The target is a DUF3303 domain-containing protein from Chloroflexota. Its binding site spans a face of β-strands, flanked by the N-terminal helix and by a loop bearing two adjacent tyrosines.

The target sequence is: MVTMAIERLEWLKWQLAQGWRVESPVIERTLYYSLPGQESTFEFILRHEQGCQVVAIPDCPELHTFIKAHALAVASA

The starting design, a helical minibinder of 83 residues, is: SKREAIFLNILLALARIKNALDFLEELDPDDPEVKRLRRAYRDFAKNAKNPDILDKVQAFEREVIAIAREKGRKARERLKRQQ

Predicted complex (target, then binder):
Amino acid sequence: MVTMAIERLEWLKWQLAQGWRVESPVIERTLYYSLPGQESTFEFILRHEQGCQVVAIPDCPELHTFIKAHALAVASA
Amino acid sequence: SKREAIFLNILLALARIKNALDFLEELDPDDPEVKRLRRAYRDFAKNAKNPDILDKVQAFEREVIAIAREKGRKARERLKRQQ
Repeated sequence: MVTMAIERLEWLKWQLAQGWRVESPVIERTLYYSLPGQESTFEFILRHEQGCQVVAIPDCPELHTFIKAHALAVASA
Repeated sequence: SKREAIFLNILLALARIKNALDFLEELDPDDPEVKRLRRAYRDFAKNAKNPDILDKVQAFEREVIAIAREKGRKARERLKRQQ
């Protein structure tokens, strides 16, 4: 899960470099199936002139740094 | 627009399904049930721009998440017994 989270975050950063914008707020969703019991994911909606993409990224420290650096609001689902 | 909202909801459902499948594959990468679910996910993803799949993909999302919850619960119980 951690390696996948970092890979998705890097993909997200690459999309921003290509001109995509993250729609605010980012949606935090609790996973009730994860081990050891509860874990969150963060759902990012990306917008471009005529396109839309979505990525869900499992919680990790790098993701919190990213959210803060980009001043993204977080709403709980 | 309503069509754009439908497309967004399909993409969100697919993202949630993908997360649940990644979890299930981490638990048991050889589980035939999980392999079938991954194939179904790929078929939905190929058809993601078709607004008519919204209800079906959301039903599939509920199914996969329910399976993930049950298999996750069993895995947690196994870990507790091994402690």

Initially, binder helix 1 lays Leu8, Leu11 and Leu12 against the strands and forms salt bridges from Arg16 to target Glu43 and from Asp22 to target Arg8, while helix 3 meets the loop around target Tyr33. All structures, and the effect of every change to the binder, are computed rather than measured.

The binder with Leu12Met and Asn19Leu is predicted to bind more avidly than the starting design. On helix 1, Asn19 only hydrogen-bonds to target Arg8, whereas leucine nestles among target Arg8, Thr41, Ala56 and Pro58. Met12 keeps its predecessor's contact with target Val54 but leaves Glu43. Covering the largely nonpolar patch beneath residue 19 plausibly explains the gain, although neither change is tested alone. This design becomes the running best.

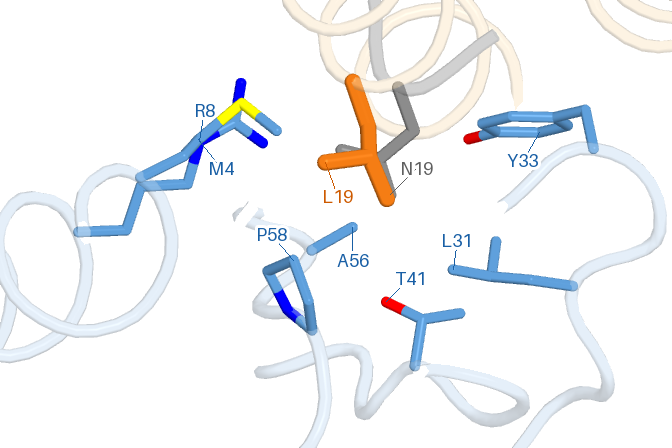
Asn19Leu near target Arg8, Thr41, Ala56 and Pro58, with the old side chain gray, the new one orange and target residues blue. The close-ups each come from a single predicted structure, whose polar contacts are dashed; the description keeps to bonds found in a majority of the models.

Carrying Arg16Tyr and Arg69Met, the binder is expected to attach less firmly. Its pose shifts: Tyr16 abandons target Arg29 and Glu43 for Arg8, Trp11, Val55 and the Ala56 backbone, while Met69 leaves the loop tyrosines for target Trp14. The arginines may help to hold the original orientation, and both are retained.

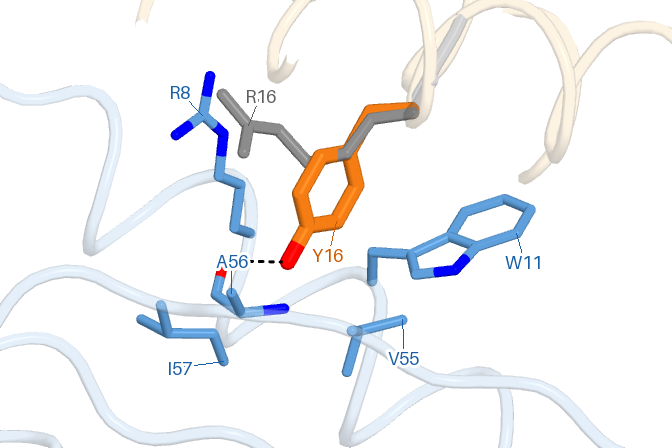
Arg16Tyr near target Arg8, Trp11, Val55 and Ala56, with the old binder laid onto the new pose.

If Ile65Gln and Gln82Asn are made, predicted binding is comparable, and neither is kept. Gln65 rests against target Tyr33 as isoleucine does, while residue 82, at the end of helix 3, has no lasting contact in either form.

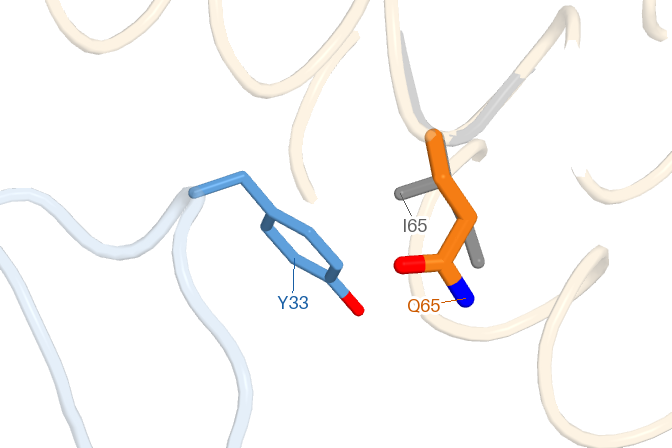
Ile65Gln beside target Tyr33.

The design with Lys18Asp and Asp43Arg is predicted to bind more avidly than the running best. Lys18, on helix 1, places a positive charge near target Arg8, and aspartate turns that repulsion into a salt bridge. Binder residue 43, on helix 2, makes no persistent contact, so the reversal at 18 is the likelier cause, though it is not isolated. Both changes are carried forward.

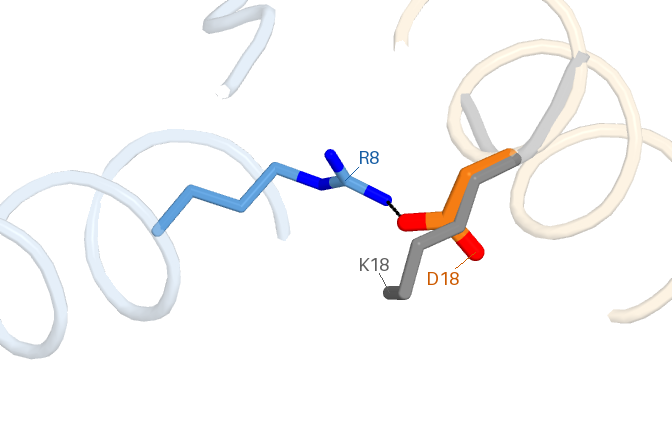
Lys18Asp beside target Arg8.

Carrying Arg16Lys and Arg76Ser, the binder is expected to attach less firmly, and the changes are dropped. Lys16 remains near the like charge of target Arg29 but lacks the compensating salt bridge to Glu43. On helix 3, Ser76 gives up arginine's hydrogen bond to the target Ser34 backbone and its contacts with Leu35 and Gly37. Either loss could be responsible.

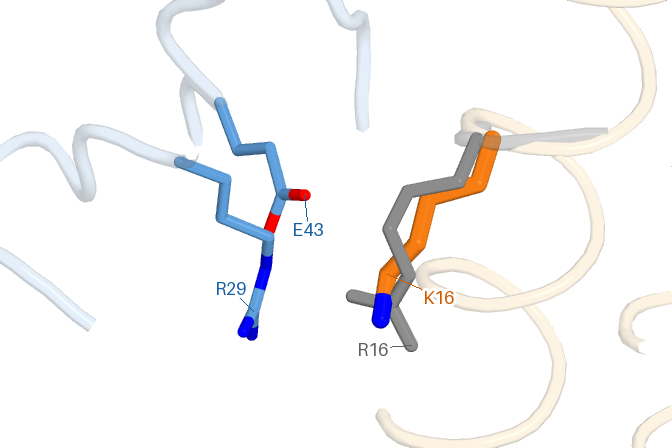
Arg16Lys with target Arg29 and Glu43.

If Leu19Asp and Arg76Tyr are made, predicted binding is far poorer. Asp19 gains a salt bridge to target Arg8 and a hydrogen bond to Tyr33, but forfeits leucine's packing, which in the running best also reaches target Met4. Tyr76 lies against target Leu35 and Pro36 without the backbone hydrogen bond. The new polar bonds apparently cannot repay these losses, and the running best stands.

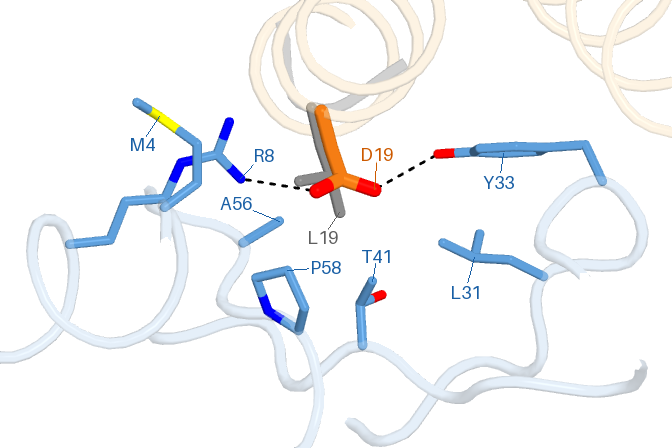
Leu19Asp among target Met4, Arg8, Tyr33, Ala56 and Pro58.

The binder with Arg76Leu and Leu79Ile is predicted to bind about as avidly as the running best, and is not adopted. Leu76 exchanges arginine's loop contacts for target Pro36, and residue 79 stays clear of the interface. Arg76 thus seems dispensable, which casts suspicion on its companions in the preceding designs, Arg16Lys and Leu19Asp.

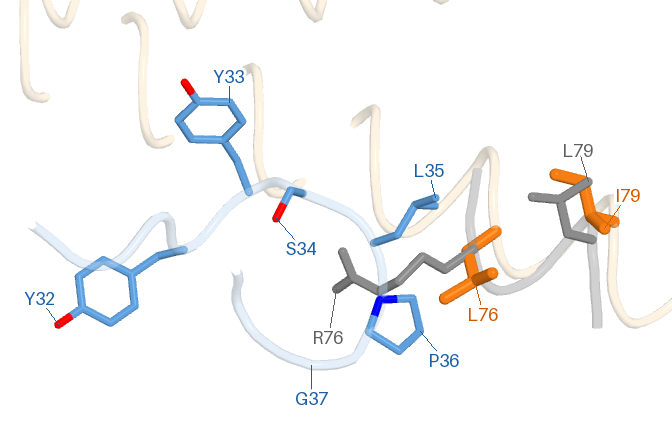
Arg76Leu and Leu79Ile by the target loop from Tyr32 to Gly37.

Carrying Leu19Arg and Arg69Val, the binder is expected to attach much less firmly, and is set aside. Arg19 touches target Met4, Tyr33 and Pro58, but leaves Thr41 and Ala56 and brings a like charge close to Arg8. Val69 holds target Tyr33 but not Tyr32. Repulsion probably compounds the lost packing.

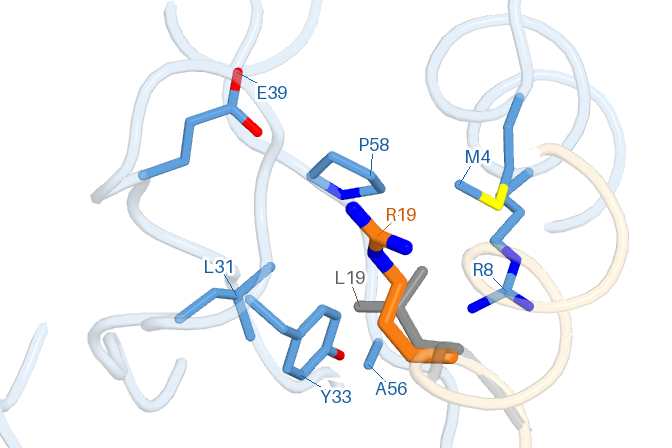
Leu19Arg among target Met4, Arg8, Tyr33 and Pro58.

If Leu19Asp is made with Lys80Leu, predicted binding is far poorer, and both are discarded. Asp19 again trades packing for polar bonds to target Arg8 and Tyr33. Since binder residue 80 makes no stable contact, and the result recurs with a different partner, the aspartate is very probably responsible.

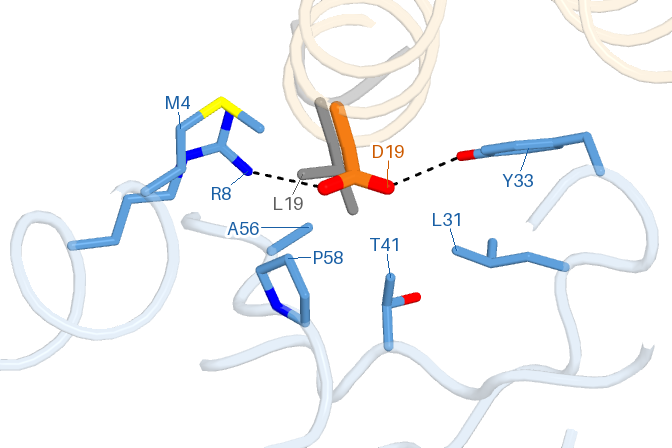
Leu19Asp with target Arg8, Tyr33, Thr41, Ala56 and Pro58.

The design with Leu8Tyr and Arg69Leu is predicted to bind about as avidly as the running best, which stays in place. Residue 8 moves from target Ile45 to Cys52, and Leu69 still meets target Tyr32 and Tyr33. This suggests that binder Arg69 contributes through packing more than through charge.

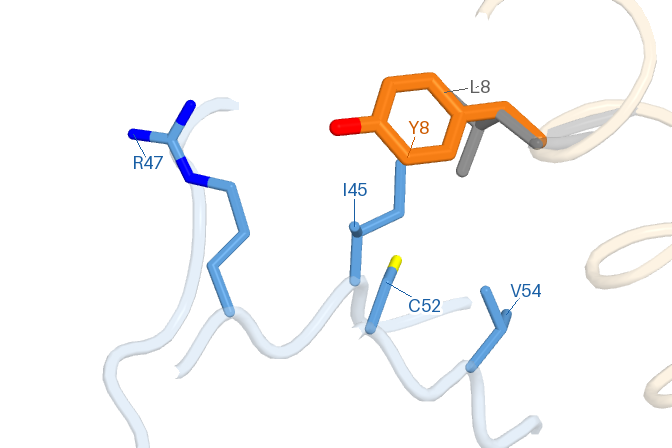
Leu8Tyr near target Ile45, Arg47, Cys52 and Val54.

Carrying Asn9Leu and Ile65Glu, the binder is expected to attach with similar firmness, and neither change is retained. Binder residue 9 does not steadily engage the target in either form. Glu65 lets go of target Tyr33 at no evident cost, so this helix 3 contact appears peripheral.

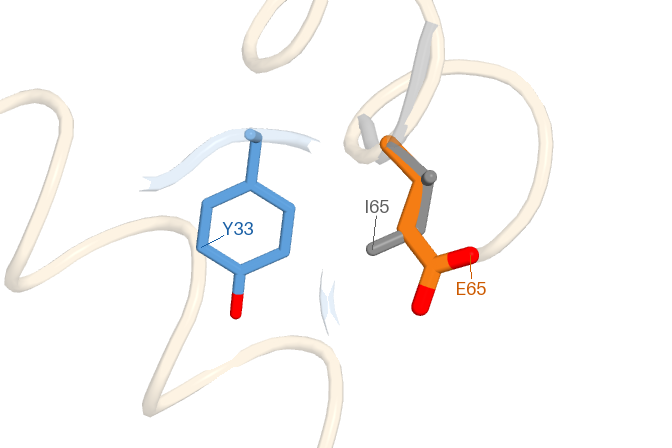
Ile65Glu and target Tyr33.

If Leu19Glu and Leu79Ile are made, predicted binding is far poorer, and the design is rejected. Glu19 still reaches target Thr41, Ala56 and Pro58, even hydrogen-bonding to the threonine, but loses Met4 and Arg8. Because Leu79Ile is tolerated in an earlier design, glutamate is the probable cause, perhaps because its charge must shed water to lie on this patch.

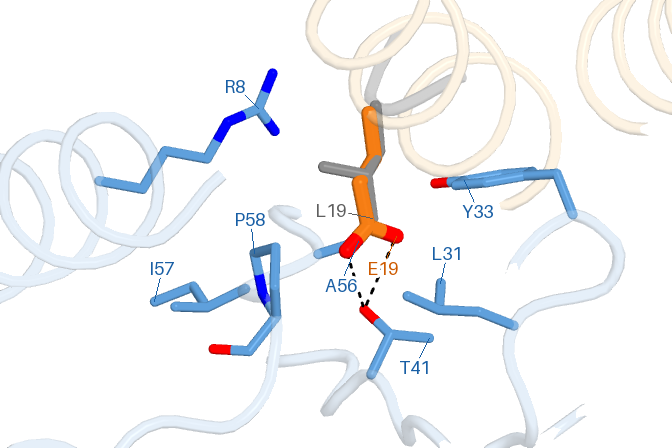
Leu19Glu among target Arg8, Thr41, Ala56 and Pro58.

The binder with Glu26Met and Ala75Phe is predicted to bind about as avidly as the running best, and does not replace it. Glu26 touches target Met4 and hydrogen-bonds to the Met1 backbone, whereas methionine simply leans on Met1, perhaps an even exchange. Ala75 only grazes target Leu35, and the bulkier phenylalanine finds no lasting partner.

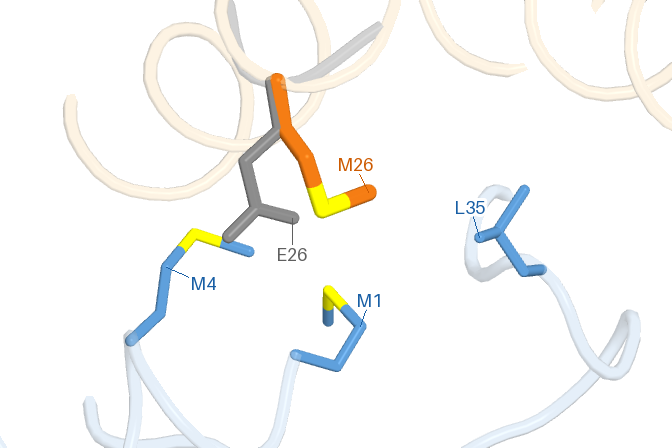
Glu26Met near target Met1, Met4 and Leu35.

Carrying Leu8Lys and Ala15Leu, the binder is expected to attach much less firmly, so neither is kept. Lys8 stays on target Ile45 and pairs with Glu23, but approaches the like charge of Arg47. Leu15 adds target Ala56 to alanine's contacts with Val54 and Val55, yet binder Asp18 and Leu19 both lose hold of target Arg8. The extra bulk may wedge helix 1 out of position, although the lysine could share the blame.

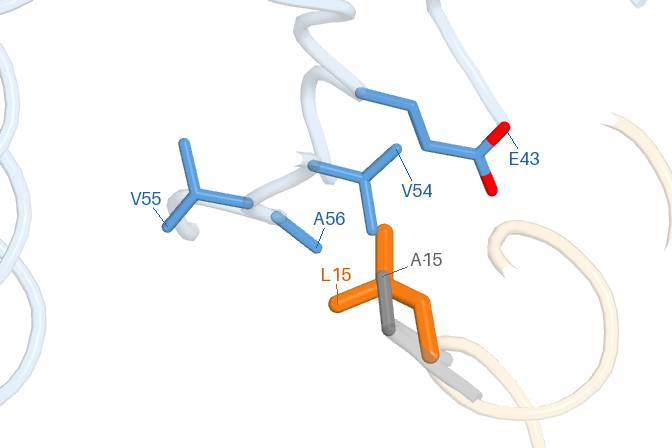
Ala15Leu against target Glu43, Val54, Val55 and Ala56.

If Leu19Ala and Phe23Leu are made, predicted binding is far poorer, and the running best stands. Ala19 merely brushes target Arg8 and Ala56, while Leu23 preserves phenylalanine's contacts with target Met1, Tyr33 and Ser34. The backbone hydrogen bond from binder Ala20 to target Tyr33 also disappears. As alanine adds no charge, position 19 seems to need bulk as well as nonpolar character.

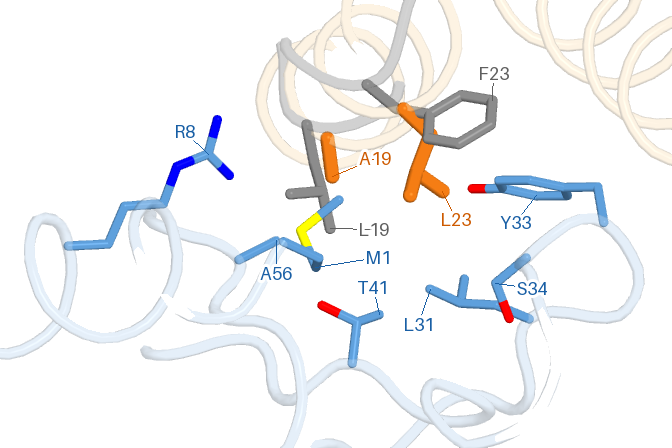
Leu19Ala and Phe23Leu with target Met1, Arg8, Tyr33, Ser34 and Ala56.

The design with Asp18Glu and Asp22Ser is predicted to bind about as avidly as the running best, and is not carried forward. Glu18 maintains the salt bridge to target Arg8, while Ser22 stays on target Met4 and offers Arg8 a hydrogen bond in place of a salt bridge. An acid at 18 with a polar neighbor may be enough to satisfy this arginine.

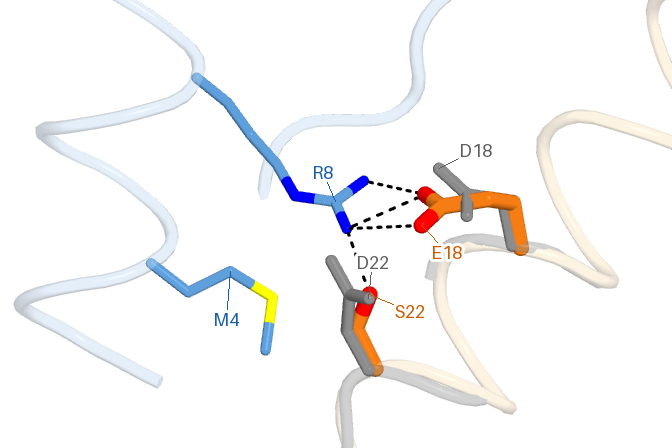
Asp18Glu and Asp22Ser beside target Met4 and Arg8.

Carrying Tyr41Arg and Asp55Gly, the binder is expected to attach less firmly, and both are dropped. Neither position, on helices 2 and 3 respectively, steadily touches the target before or after, so the contacts do not explain the result. An effect on the binder's fold is possible, since glycine generally destabilizes helices.

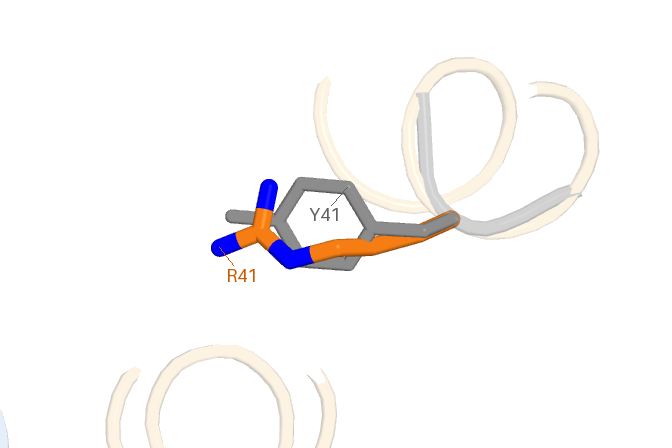
Tyr41Arg, with no target residue close enough to be drawn.

The best design overall combines Leu12Met, Lys18Asp, Asn19Leu and Asp43Arg. It is predicted to bind far better than the starting design, through a confidently modelled interface.

Its sequence is: SKREAIFLNILMALARIDLALDFLEELDPDDPEVKRLRRAYRRFAKNAKNPDILDKVQAFEREVIAIAREKGRKARERLKRQQ

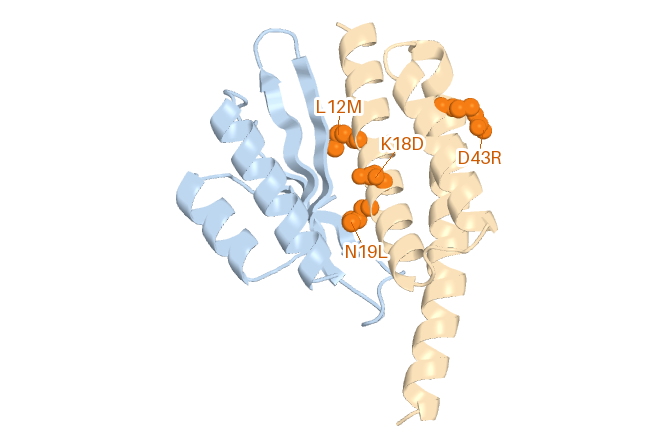
The final complex, with the target pale blue, the binder pale orange and side chains that differ from the start as orange spheres.

Against this target, the predictions favor an interface carried by binder helix 1. The clearest preference is for a substantial nonpolar side chain at 19, where leucine fits among target Met4, Arg8, Thr41, Ala56 and Pro58. Less certainly, because changes come in pairs, they favor an acid at 18 and an acid or hydrogen-bonding residue at 22 facing target Arg8, arginine at 16 to reach target Glu43, and a small residue at 15 over the strands. Nonpolar side chains at binder positions 8, 11, 12 and 23 complete this face, while 26 and the helix 3 contacts at 65, 69 and 76 tolerate some variety. The features to avoid are a charged or very small residue at 19, positive charge near target Arg8 and, more tentatively, bulk at 15 or lysine at 8.